# Designing a minibinder against the cysteine metabolism repressor

Target, the cysteine metabolism repressor: MKVSTKGRYALRLMVDLGVNGGEDKYISLKDISARQNISIKYLEQIVTPLHRAGLVRSVRGAQGGYRLSRKADKYTAGEILRAIEGSFAPIACLETPENECERYHDCATVGFWEGMYKVISDYVDSVSLKQLIDEHMSRQCPGCQEK

Starting binder: DLFRRFRETRARRFRNSDLQDEAFFEYMALVRREGETEELDDAFEARTEPLMAEMDRIDAELDDLRRRIRAARAA

Structure prediction before any mutation:
Amino acid sequence: MKVSTKGRYALRLMVDLGVNGGEDKYISLKDISARQNISIKYLEQIVTPLHRAGLVRSVRGAQGGYRLSRKADKYTAGEILRAIEGSFAPIACLETPENECERYHDCATVGFWEGMYKVISDYVDSVSLKQLIDEHMSRQCPGCQEK
Amino acid sequence: DLFRRFRETRARRFRNSDLQDEAFFEYMALVRREGETEELDDAFEARTEPLMAEMDRIDAELDDLRRRIRAARAA
């Protein structure tokens, strides 16, 4: 279980889109690059899997860019991260429906790993993109944190 | 067996992701010092495109192995 740099920046990119355009406005990678202090070339590599997963929409041209495919409260952090990371399972035994690990029934620690996997999965699937946006906005305006 | 291959392929995914992160950190150190240039972008792309292509193959293999493991258990 590891969150890559692409995974971290994928979340930041999705928050940036939600803050600056939502579903209404296409945002250029140049604008995101300037705000996030990350190269346009790397952002291109991050948006490709997000677009492939249907999490963003794009248009070409001088007015081109990216926008959210749907309202921010319709995304989970988990689905955004999975588009980059694949799985959050801490060990391979937990990634298959019919646990194939020979030592499953004899493993002293499998219950611990199952508990960890559940906690991580439940958490990332309980956090919406809207929640990430709202938290971001409250940090930029501390007196606006009344929700 | 299928699960051993799944475990090994999963390990390849982590190694590939680490290599992509290493390429990114080295590239961004240069970008911060010199600014983003066509030469730096081309070098970064040349290093990362094979890794991204391999990641796509790894992800496809993981999906296939998941399906085959599920099918073997259902039989």

However plausible, all structures and binding effects here are predictions, not measurements.

## Trial 1

Problem: Binder Met52, in helix 2, touches target Gln45. Where does the M52I variant stand relative to its parent, the starting binder?

Solution: Level in predicted binding, so the parent stays. Isoleucine also touches target Gln45, suggesting that either hydrophobic shape fits.

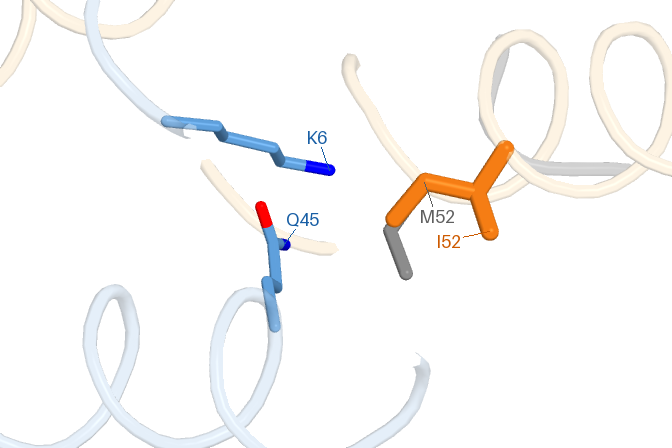
M52I, with the old side chain gray, the new one orange, and target Lys6 and Gln45 blue. Only one of the repeated predictions is pictured each time, with dashes for its possible hydrogen bonds; the text goes by what most predictions agree on, which may be fewer bonds.

## Trial 2

Problem: Binder Asp42, in helix 2, has no lasting target contact. If D42A is made, does binding suffer?

Solution: No, predicted binding holds steady, and the parent stays. Alanine finds no partner either, so this charge seems dispensable.

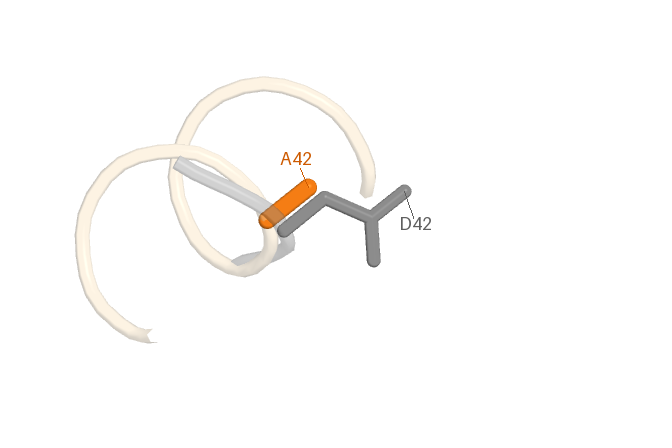
D42A, with no target residue near enough to draw.

## Trial 3

Problem: In binder helix 1, Phe6 rests against target Ala92, Glu95 and Thr96, while binder Met28 grazes target Asn37, Ile38 and Ser39. Does binding survive F6Y plus M28L intact?

Solution: No, it is predicted to weaken, and both swaps are dropped. The tyrosine hydrogen-bonds to target Glu95 but leaves Thr96, while the leucine only brushes target Tyr9. Binder Phe24 and Phe44 also lose some packing. Looser packing may be responsible, but neither swap is isolated.

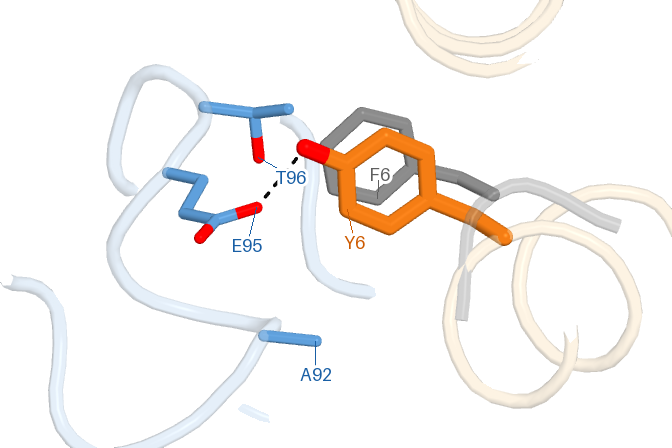
F6Y with target Ala92, Glu95 and Thr96.

## Trial 4

Problem: Binder Leu62, in helix 2, has no stable target partner. Does L62K render the binder less effective?

Solution: No, it is predicted to bind more effectively and becomes the parent. The lysine forms a salt bridge with target Glu95, and binder Arg70 gains one with target Glu98. Positive charge probably suits this acidic stretch.

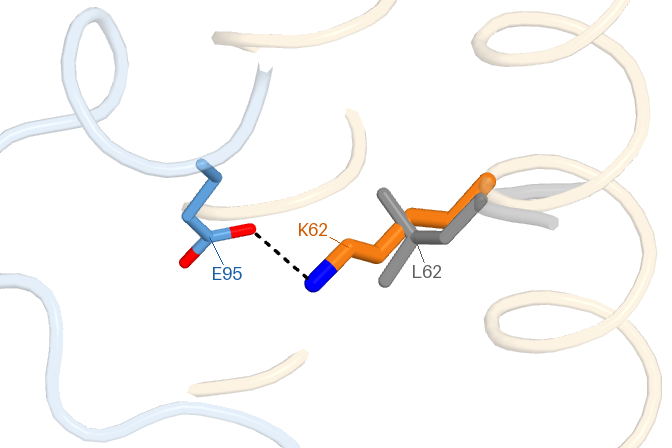
L62K with target Glu95.

## Trial 5

Problem: Binder Ile69, in helix 2, touches target Glu100. Would the I69R variant bind less well than the parent?

Solution: No, about as well in the prediction, so the parent stays. Arginine touches target Glu100 without forming a salt bridge. Binder Arg10 and Glu36 gain hydrogen bonds to the target backbone, with no evident benefit.

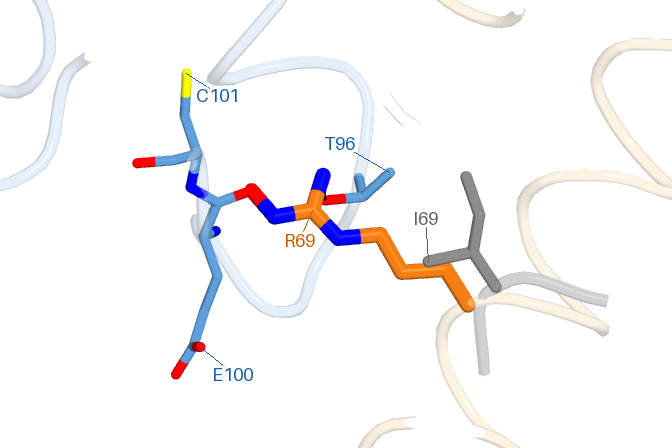
I69R with target Thr96, Glu100 and Cys101.

## Trial 6

Problem: Glu36, in the loop between the binder's helices, lies against target Ser39. Should E36F be considered a gain-of-binding swap?

Solution: No, it loses predicted binding and is dropped. The ring touches target Ile38 and Ser39, while binder Phe24 loses target Ile38. A large nonpolar group may suit this spot, near positively charged target Lys41, less than an acid does.

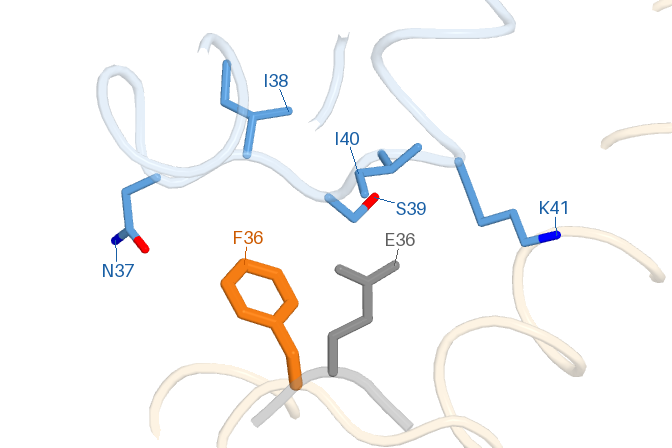
E36F with target Asn37 through Lys41.

## Trial 7

Problem: Binder Tyr27, in helix 1, hydrogen-bonds to target Ser39, and binder Asp56, in helix 2, forms a salt bridge with target Arg52. Where does Y27Q plus D56A stand relative to the parent?

Solution: Behind in predicted binding, so both are dropped. Neither new residue holds a target contact. Losing either polar link, or both, could explain the decline.

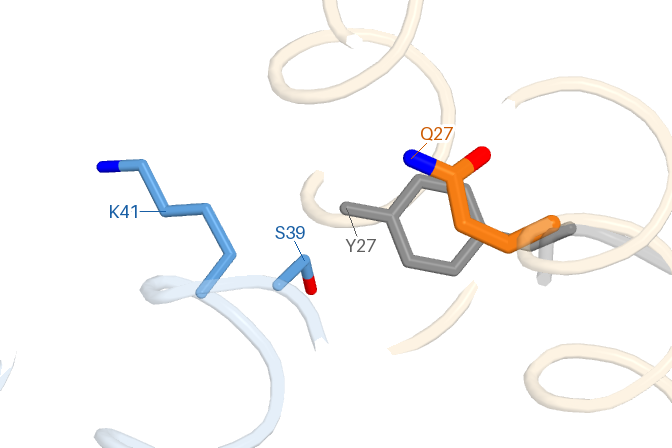
Y27Q with target Ser39 and Lys41.

## Trial 8

Problem: Binder Phe24, in helix 1, nestles against target Thr5, Tyr9, Ile38 and Tyr42. If F24A is made, does binding suffer?

Solution: No, predicted binding actually improves, making this the parent. Alanine touches only target Tyr42, but binder Met28 now meets target Ser39 and Tyr42, and binder Arg32 hydrogen-bonds to the backbone of target Asn37. Removing the ring may let the helix settle better, outweighing a hydrogen bond lost between binder Asp21 and target Thr5.

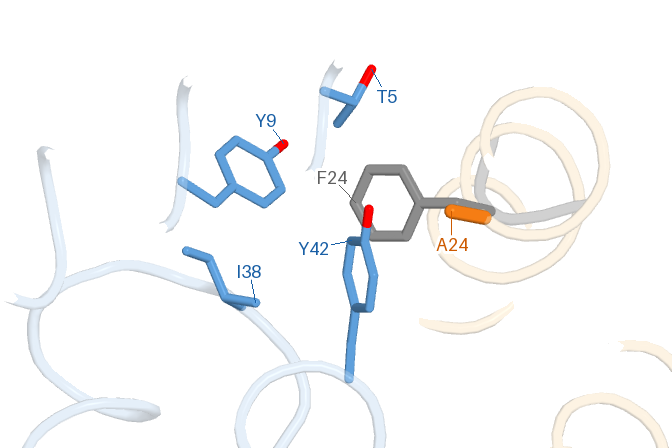
F24A with target Thr5, Tyr9, Ile38 and Tyr42.

## Trial 9

Problem: Binder Glu36 now touches target Ser39 and hydrogen-bonds to the backbone of target Ile40 and Lys41. Does binding survive E36F intact in this parent?

Solution: No, predicted binding weakens, and the swap is dropped. Phenylalanine keeps only the contact with target Ser39. Glutamate probably caps the exposed backbone NH groups at the start of this target helix, which a phenyl ring cannot do.

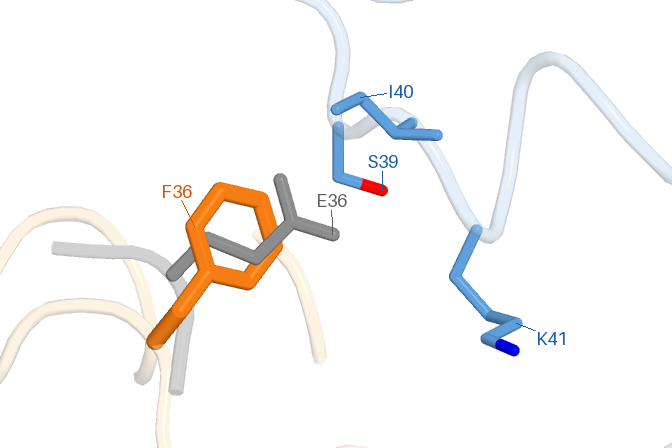
E36F with target Ser39, Ile40 and Lys41.

## Trial 10

Problem: Binder Met28 lies against target Ile38, Ser39 and Tyr42. Does M28H render the binder less effective?

Solution: Yes, it is predicted to bind less effectively, so the parent stays. Histidine hydrogen-bonds to target Ser39 but leaves Ile38, and binder Phe6, Arg32 and Glu36 lose contacts. In this parent, the new polar bonds apparently fail to repay those losses.

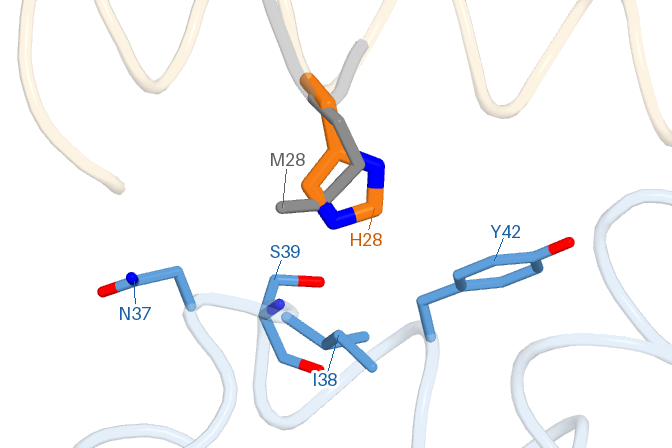
M28H with target Asn37, Ile38, Ser39 and Tyr42.

## Trial 11

Problem: Binder Tyr27 touches and hydrogen-bonds to target Ser39, and binder Met52 touches target Gln45. Would a variant with Y27H and M52I bind less well than the parent?

Solution: No, it is predicted to bind better and becomes the parent. Both new residues preserve those contacts. Binder Phe3 gains target Glu100 and binder Glu36 settles against target Ile40, although binder Arg32 loses its hydrogen bond. The smaller ring may fit better, since M52I alone is neutral in trial 1, but that parent differs, so credit stays with the pair.

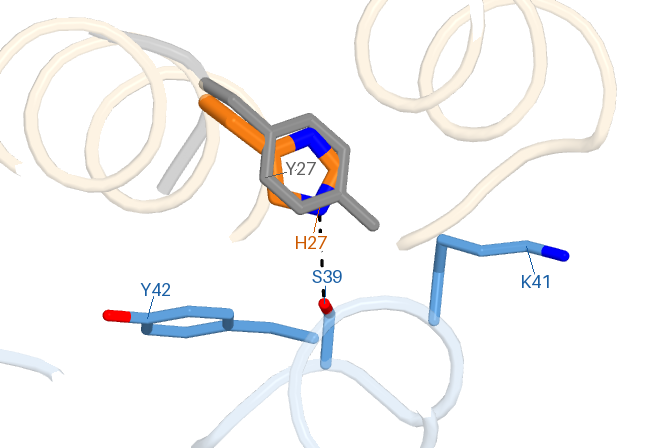
Y27H with target Ser39, Lys41 and Tyr42.

## Trial 12

Problem: Binder Phe3, in helix 1, covers target Ala92, Cys93, Thr96 and Glu100. Should F3Y be considered a gain-of-binding swap?

Solution: No, its predicted effect is neutral, and the parent stays. Tyrosine trades those partners for target Cys101, while binder Arg10 gains a hydrogen bond to the backbone of target Pro90, perhaps compensating.

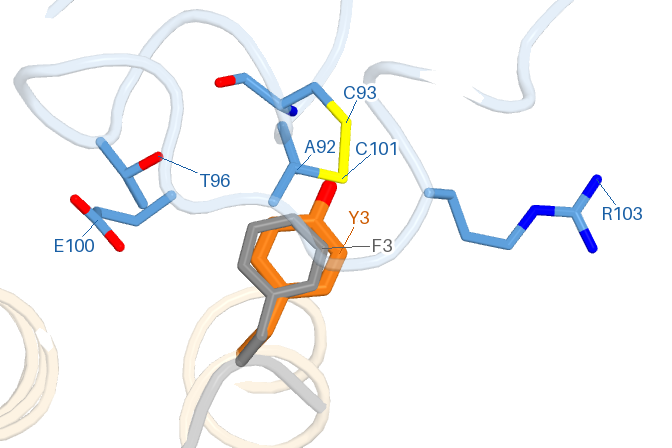
F3Y with target Ala92, Cys93, Thr96, Glu100 and Cys101.

## Trial 13

Problem: Binder Arg66, in helix 2, forms a salt bridge with target Glu95 and hydrogen-bonds to its backbone. Where does R66Y stand relative to the parent?

Solution: Level in predicted binding, so arginine stays. Tyrosine leans on target Thr96 and Pro97, and that packing may offset the lost polar links.

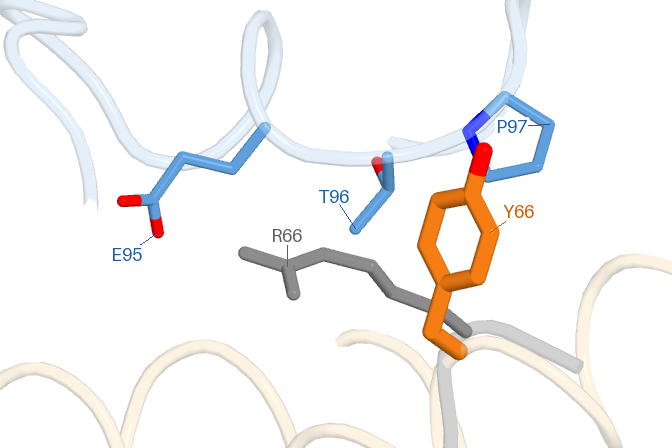
R66Y with target Glu95, Thr96 and Pro97.

## Trial 14

Problem: Binder Arg32, in helix 1, grazes target Tyr9 and Asn37, and binder Glu45, in helix 2, forms a salt bridge with target Lys41. If R32H and E45L are made, does binding suffer?

Solution: Yes, predicted binding suffers, and both are dropped. The histidine brushes target Asn37, and the leucine touches target Lys41 without balancing its charge. Binder Phe3 and Phe6 also leave target Thr96. The lost charges may matter, but the swaps' effects cannot be separated.

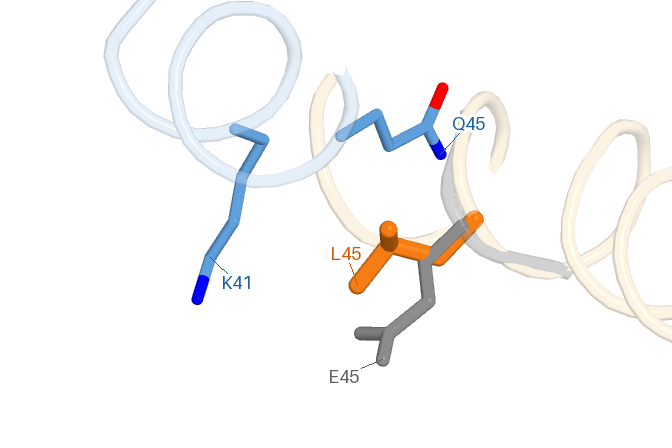
E45L with target Lys41 and Gln45.

## Trial 15

Problem: Binder Phe14, in helix 1, skims target Met1, while binder Met28 touches target Ile38 and Ser39. Does binding survive F14H plus M28H intact?

Solution: Yes, predicted binding is about unchanged, and the parent stays. Binder His14 grazes target Lys2. Binder His28 hydrogen-bonds to the backbone of target Ser39 and touches target Ile38 and Tyr42. Keeping target Ile38 might explain the contrast with trial 10, though the parent and the accompanying swap also differ.

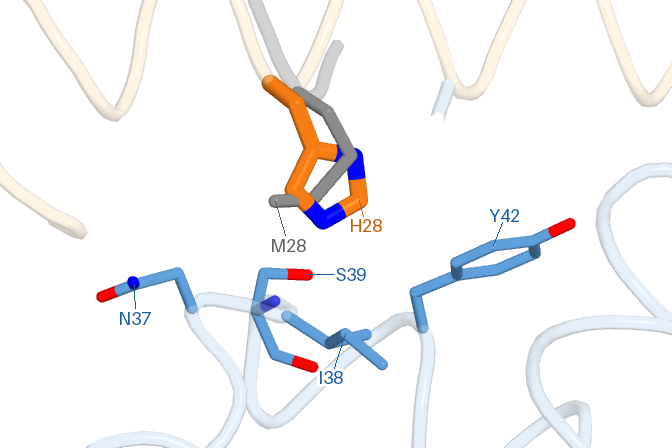
M28H with target Asn37, Ile38, Ser39 and Tyr42.

## Trial 16

Problem: In binder helix 2, Glu49 lacks a lasting target contact and Glu45 pairs with target Lys41. Does E45D plus E49S render the binder less effective?

Solution: No, it is predicted to be about equally effective, so the parent stays. The serine finds no partner, and the shorter aspartate only brushes target Lys41 and Gln45, suggesting that this salt bridge is not essential.

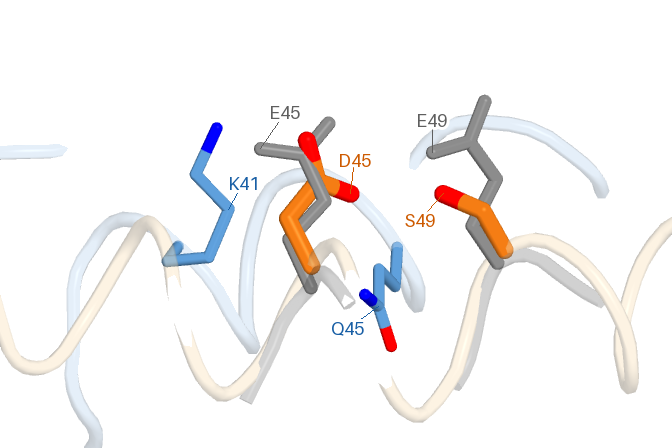
E45D and E49S with target Lys41 and Gln45.

## What this target wants

The best design carries F24A, Y27H, M52I and L62K. It is predicted to bind far better than the starting binder, with a confidently modelled interface.

Final binder: DLFRRFRETRARRFRNSDLQDEAAFEHMALVRREGETEELDDAFEARTEPLIAEMDRIDAEKDDLRRRIRAARAA

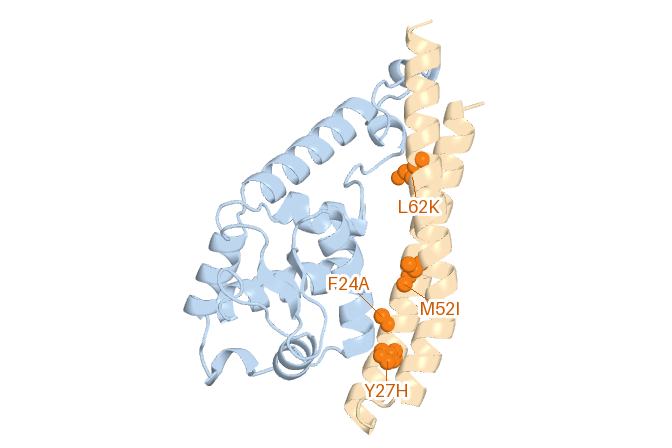
The final complex, with the target pale blue, the binder pale orange and the changed side chains as orange spheres.

The predictions favor positive charge around target Glu95, supplied by binder Arg10, Lys62 and Arg66, although tyrosine is tolerated at 66. Nearby, binder Phe3 and Phe6 provide aromatic packing. Polar binder residues Arg13, Asp18, Gln20 and Asp21 also hold contacts, as do Phe44 and Thr48, but none of these is tested by a swap.

Facing target Ile38 through Tyr42, the predictions favor a binder with small alanine at 24, flexible methionine at 28, a glutamate at 36 to accept backbone hydrogen bonds, and a hydrogen-bonding histidine at 27. That histidine comes paired with binder Ile52 against target Gln45.

They disfavor phenylalanine at binder positions 24 and 36, and the pairs F6Y with M28L, Y27Q with D56A, and R32H with E45L. At position 24, making room for neighbors appears more valuable than touching more of the target.